# Changes to a nanobody against a thermonuclease family protein

The target was a thermonuclease family protein from Acetobacteraceae.

Target sequence: MPPFLRGSLLGLAGLLLATALSAEELKGRVVGITDGDTLTLLTRDLQQKKVRLADIDTPERGQPYGRKARQALADLAYRKQVAVIVEDTDRYGRAIGQVYAGERKLNLDMVRRGAAWVDRRYTDDPALVRAQAEARAAKRGLWALPEADRTPPWEWRRQPAAERRREASPPRQRRPPARVPAPG

Starting nanobody, numbered sequentially along the chain: QVQLVETGGGLVQAGGSLRLSCVASGGTFSDYAAGWFRQAPGKERDFVAGISIGDNEKYYQDSVKGRFTISRDNAKNTVYLQMNSLKPEDTAVYYCKAVISFLFDGPFLIEVWGRGTLVTVSS

Backbone model:
């Protein structure tokens, strides 16, 4: 995925002006979890929509805590009805937004659990910053890992593939989130 | 591989009823969403009705609410569309769509379409 630096001020300003009159919102049931910050929504008219949780970045597939970050998002979202306040759309049509299950903001819950990093390039939200600091102090989730294993995902993505393999968990096979019951 | 086959289309007078069936074959799947779409001549394919994964929630295009009912029978791998109080503007090819979650590693969804069944409502 190309790293489009959204002109988040420009994009947010434009979206906020539109939300003073109307807001783009996606609603549907979560039918897939790709990783800790990406899910698939099925809308009521049977359209699949990929959704990236705005403002956070989770450990990658194959990175330490990556499987657990995916599981954390699955625990919060899989098979639930959610609403997405869309802030941006990437050039492949993926929605980037704030994801809610009822009153709970899942972007925040992922940070609170220590399952995600706050991406300070895109947010100054004090609730996210405070949640990350609290999770780190309490050694929740990824913050319980040894310091050598707490590589930020944006740094981990820059490492050569051989180096990333040495940090990753041994299993080469990925499964759907273990806590979500298999259908039928 | 999974295939969807629609049946139950035909010619009917306005005010009449038809029941469409969509039978899935060629695979085992245990969880899916399904729905009906229609395409009138010269128009885009439009959503008509759908039923979601994991609950009994059903959705209808405004123009068919109160007249059409979607249902499913998972033991028969079949989705139905009961169409009552039919109008000439309901004339279209009706297509079944399924979105199927397979029990494989990773989040994997397959979309499958049927071949369609023609419904003609005469005035």

All structures and binding outcomes described here were computed rather than measured.

## Trial 1

The binder received arginine in place of Glu57, which hydrogen-bonded to target Gln81, and leucine in place of Tyr59, which rested against target Arg44. Following these CDR2 changes, it was predicted to bind less tightly, and the starting design was kept. In a shifted pose, Leu59 contacted target Arg44 and Asp45, but Arg57 lay near target Arg44, suggesting charge repulsion.

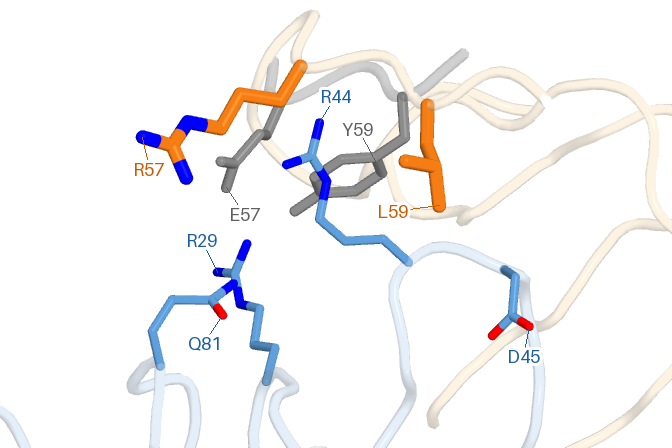
Arginine and leucine in place of Glu57 and Tyr59 (old side chains gray, new orange), with target Arg29, Arg44, Asp45 and Gln81 (blue). Throughout, dashed lines are the polar contacts of just the one model drawn; the text counts only contacts that most of the models share.

## Trial 2

Glutamate was put in place of binder Ala34, which grazed target Leu46, and glutamine in place of Glu111, which hydrogen-bonded to target Gln48. The predicted outcome, relative to the starting design, was a loss. The pose moved and the bond to Gln48 disappeared, perhaps because an amide accepts hydrogen bonds less strongly than a carboxylate.

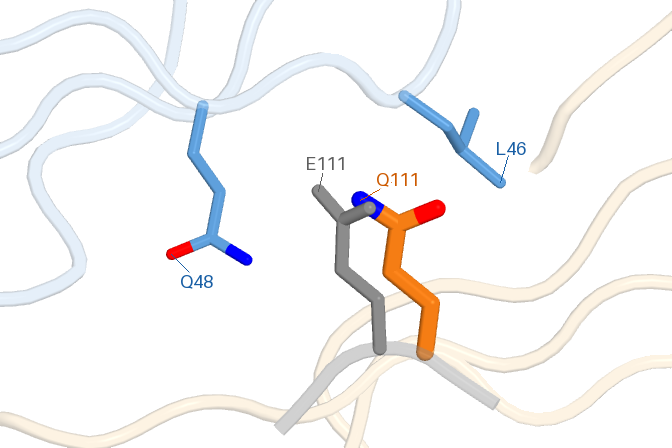
Glutamine in place of Glu111, with target Leu46 and Gln48.

## Trial 3

Arginine in place of binder Glu57, the partner of target Gln81, was paired with alanine in place of Tyr59, beside target Arg44. The prediction was essentially unchanged binding. Ala59 still met Arg44, while a shift brought Arg57 near target Arg29. The contacts did not explain why like charges were tolerated here.

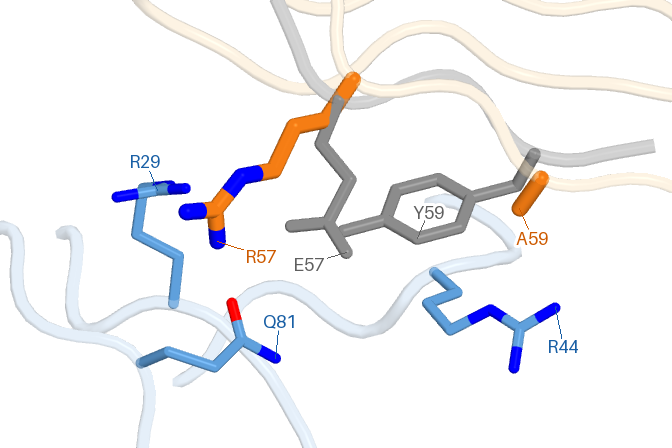
Arginine and alanine in place of Glu57 and Tyr59, with target Arg29, Arg44 and Gln81.

## Trial 4

The binder took leucine in place of Ala33, which brushed target Leu42 and Leu46, and tyrosine in place of Phe104, which had no stable partner. On this prediction, binding would be much weaker. No reliable pose emerged, possibly because position 33 had little room for a larger residue.

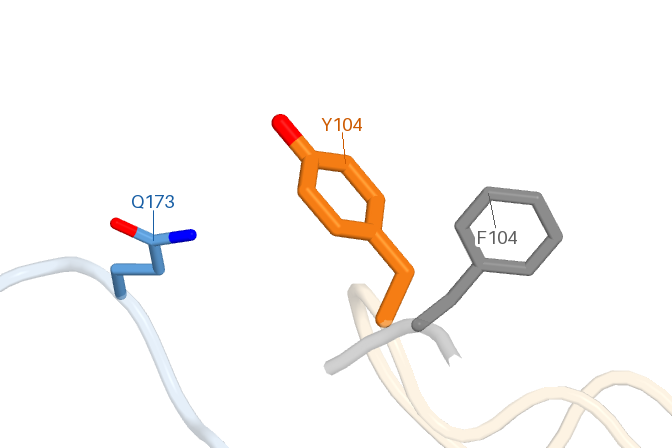
Tyrosine in place of Phe104, overlaid on the earlier pose, with target Gln173.

## Trial 5

The binder carried serine in place of Glu57, threonine in place of Phe104, leucine in place of Gly106 and aspartate in place of Glu111. The glutamates had bonded to target Gln81 and Gln48, and the glycine had grazed target Arg70. In the model, this variant performed like the starting design, which remained the best design so far. Asp111 preserved the Gln48 bond. The Gln81 bond and binder Asp31's salt bridge to target Arg79 vanished, suggesting that both were dispensable.

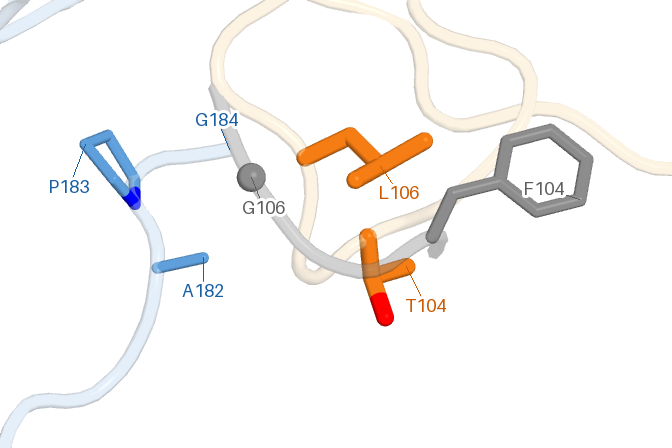
Threonine and leucine in place of Phe104 and Gly106, with the old binder overlaid on the new pose beside target Ala182, Pro183 and Gly184.

## Trial 6

The binder changes were valine in place of Ala34, arginine in place of both Ile53 and Lys97, and tyrosine in place of the unengaged Leu103. Ile53's backbone had bonded to target Arg29, and Lys97 to the backbone of target Leu46, which Ala34 grazed. Following these changes, far weaker binding was expected. Without a dependable pose, the cause could not be assigned.

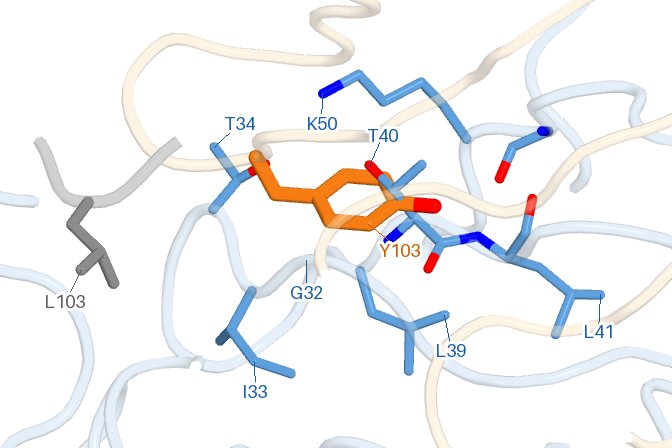
Tyrosine in place of Leu103, overlaid on the earlier pose, with target residues including Gly32, Ile33 and Thr34.

## Trial 7

CDR3 received glycine in place of Pro107, which lay against target Gly32 and Ile33, and valine in place of Leu109, which contacted target Val31 and Gln48. The computed outcome was a gain, and both changes were carried forward.

Val109 kept the same partners, whereas Gly107 made only light contact. As the pose shifted, binder Ser101 hydrogen-bonded to target Tyr78, binder Leu103 settled against that tyrosine, and binder Ile53 against target Arg29. Removing proline's rigid ring may have let the loop fit better, although neither change was tested alone.

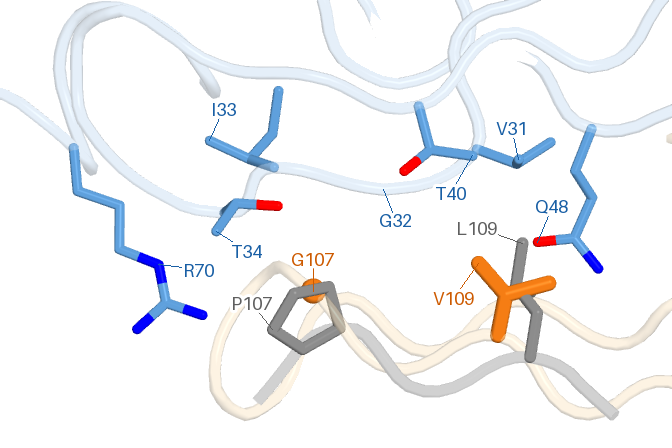
Glycine and valine in place of Pro107 and Leu109, with target Val31, Gly32, Ile33 and Gln48.

## Trial 8

The binder took serine in place of Gly35, leucine in place of Ile53, glutamate in place of Lys97 and lysine in place of Leu103. Gly35 and Lys97 had touched target Leu46, Ile53 target Arg29 and Arg79, and Leu103 target Tyr78. The prediction was greatly reduced binding, with no trustworthy pose. Glutamate could not donate lysine's hydrogen bond to the Leu46 backbone, one plausible cause.

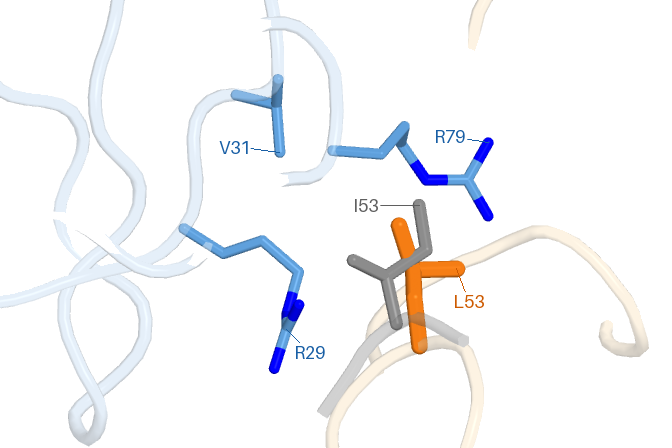
Leucine in place of Ile53, overlaid on the earlier pose, with target Arg29, Val31 and Arg79.

## Trial 9

CDR1 received threonine in place of Asp31, salt-bridged to target Arg79, and valine in place of the unengaged Tyr32. CDR3 received isoleucine in place of Gly106, which skimmed target Gly32, Ile33 and Arg70, and aspartate in place of Glu111, bonded to target Gln48. On this prediction, binding would be stronger, and all four changes were retained.

In the shifted pose, Ile106 formed a backbone-to-backbone hydrogen bond with target Ile33 and nestled against it and target Tyr78. Val32 met target Val31, and Asp111 both bonded to and pressed against Gln48. The added hydrophobic contact probably helped offset the loss of the salt bridge and of binder Ile53's contacts with target Arg29.

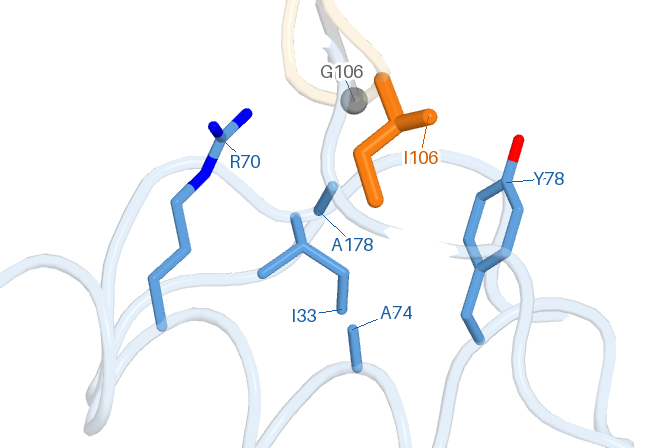
Isoleucine in place of Gly106, with target Ile33, Arg70, Ala74 and Tyr78.

## Trial 10

The binder carried proline in place of Val32, serine in place of both Lys97 and Asp105, and leucine in place of the unengaged Phe104. The first three had contacted target Val31, Leu46 and Arg70, respectively. In the model, this variant fell far below the best design so far. Its pose was uncertain, but serine was probably too short for the Leu46 bond and could not preserve the Arg70 salt bridge.

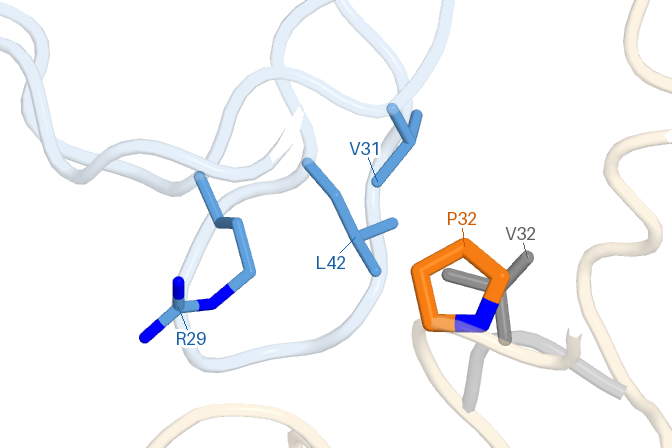
Proline in place of Val32, with target Arg29, Val31 and Leu42.

## Trial 11

Leucine was put in place of binder Ser52, which hydrogen-bonded to target Arg29, and aspartate in place of Gly54, which grazed it. Following these changes, the binder was expected to bind about as tightly, and neither was kept. Leu52 leaned on Arg29, while binder Asp54 and Glu57 formed salt bridges to it. The cost of removing water from these charges may have cancelled their attraction.

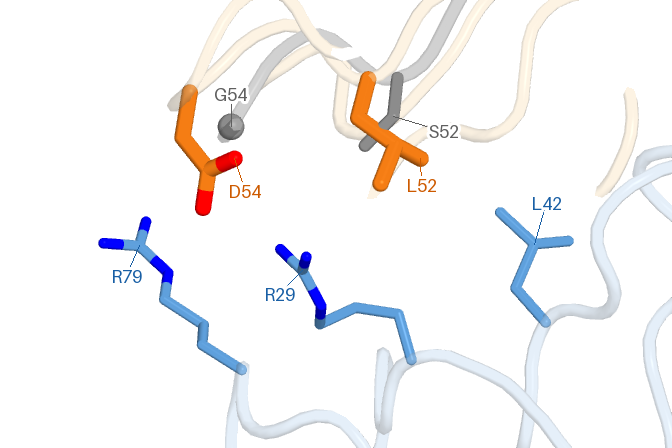
Leucine and aspartate in place of Ser52 and Gly54, with target Arg29, Leu42 and Arg79.

## Trial 12

CDR3 took tyrosine in place of Ile106, seated against target Ile33 and Tyr78, and glutamine in place of Ile110, which brushed target Gln48. Against the best design so far, the predicted outcome was a loss. Tyr106 retained its predecessor's contacts and added target Ala74, and Gln110 still brushed Gln48, so the contacts did not explain the decline.

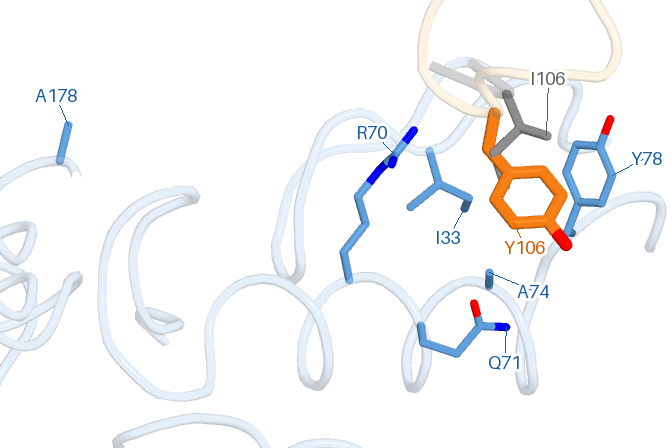
Tyrosine in place of Ile106, with target Ile33, Ala74 and Tyr78.

## Trial 13

The binder received aspartate in place of Gly54, which lightly touched target Arg29, and glycine in place of Asn56, which lacked a steady partner. The prediction was no appreciable effect, and the changes were dropped. Asp54 paired with target Arg79 this time, again suggesting that extra CDR2 salt bridges added little.

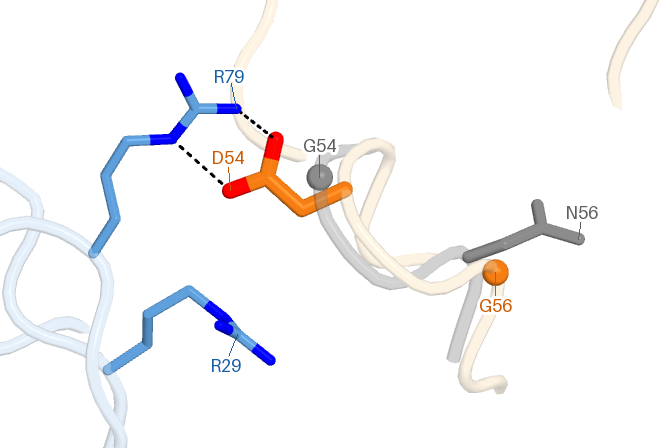
Aspartate and glycine in place of Gly54 and Asn56, with target Arg29 and Arg79.

## Trial 14

Glutamate was put in place of binder Asp55, now only grazing target Arg29, and glutamine in place of Tyr59, resting on target Arg44. On this prediction, binding would be about the same, and neither change was retained. Glu55 formed a salt bridge with Arg29 and Gln59 a hydrogen bond with Arg44, perhaps merely replacing interactions with water.

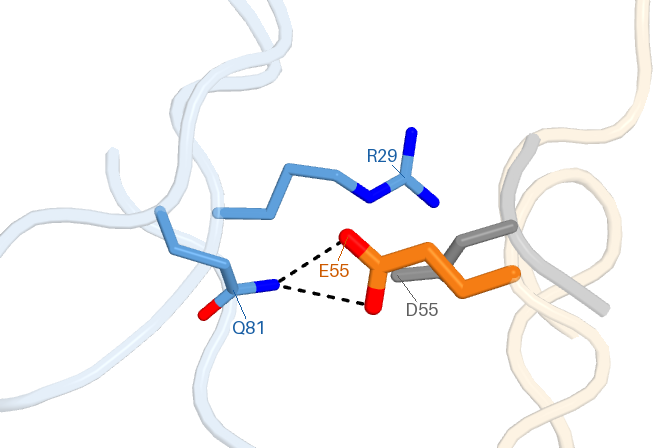
Glutamate in place of Asp55, with target Arg29 and Gln81.

## Trial 15

The binder took aspartate in place of Ala33, isoleucine in place of Val99, and valine in place of both Tyr59 and Ile110. Ala33 had brushed target Leu42 and Leu46, and the others had touched target Leu42, Arg44 and Gln48, respectively. The modelled variant underperformed the best design so far. The pose shifted, Asp33 paired with target Arg29, and binder Asp111 lost its packing against Gln48. Asp33 also pressed against both target leucines, a probably unfavorable setting for a charge.

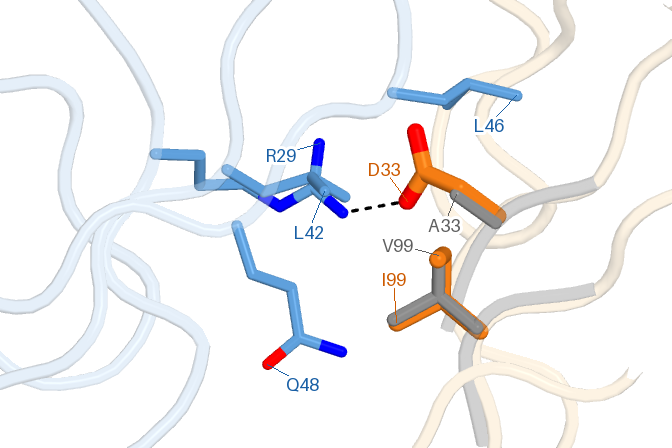
Aspartate and isoleucine in place of Ala33 and Val99, with target Arg29, Leu42, Leu46 and Gln48.

## Trial 16

The binder carried phenylalanine in place of Ala33, asparagine in place of Lys97, tryptophan in place of the unengaged Phe104 and threonine in place of Val109. Ala33 and Lys97 had touched target Leu46, and Val109 target Val31. Following these changes, binding was predicted to be far weaker. No credible pose emerged, but crowding at position 33 and loss of lysine's hydrogen bond were both possible causes.

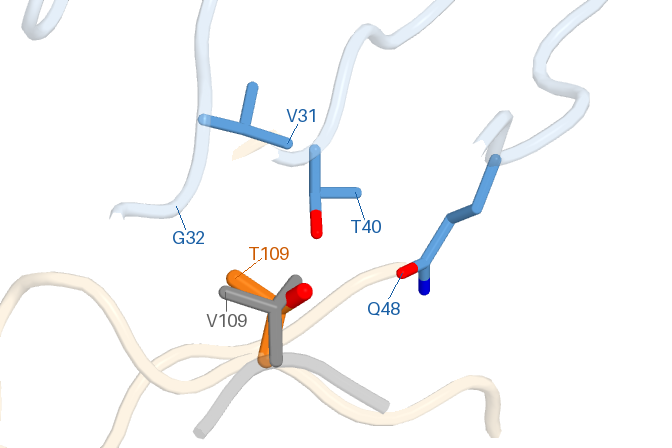
Threonine in place of Val109, overlaid on the earlier pose, with target Val31, Gly32, Thr40 and Gln48.

## What the predictions favored

The overall best design combined the changes of trials 7 and 9 and was predicted to bind far better than the start, with a confidently modelled interface.

Final sequence: QVQLVETGGGLVQAGGSLRLSCVASGGTFSTVAAGWFRQAPGKERDFVAGISIGDNEKYYQDSVKGRFTISRDNAKNTVYLQMNSLKPEDTAVYYCKAVISFLFDIGFVIDVWGRGTLVTVSS

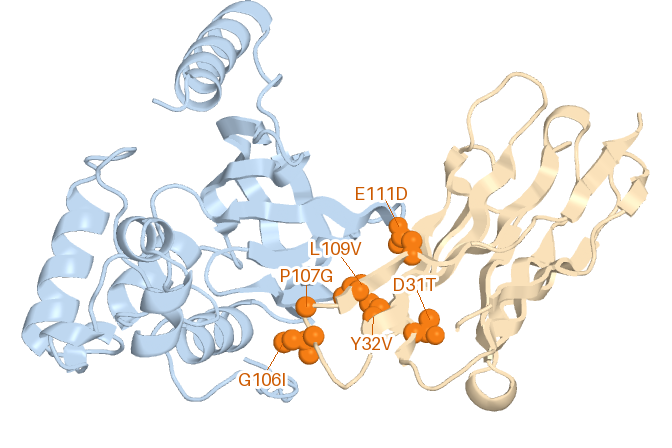
The final complex, with the target pale blue, the binder pale orange and side chains differing from the start as orange spheres.

The predictions favored hydrophobic contact along the target's strands. Binder Val32 and Val109 covered target Val31, binder Val99 met target Leu42, and framework Phe37 and Phe47 met target Leu46. In CDR3, aliphatic Ile106 and flexible Gly107 bonded to the backbone of target Ile33, with Ile106 also reaching target Tyr78. Polar contacts joined binder Lys97 to the target's Leu46 backbone, an acidic residue at binder position 111 to target Gln48, and binder Asp105 to target Arg70.

Extra CDR2 salt bridges brought no predicted gain. The predictions argued most consistently against replacing binder Lys97 or putting a bulky or charged residue in place of binder Ala33, although those changes always came with others.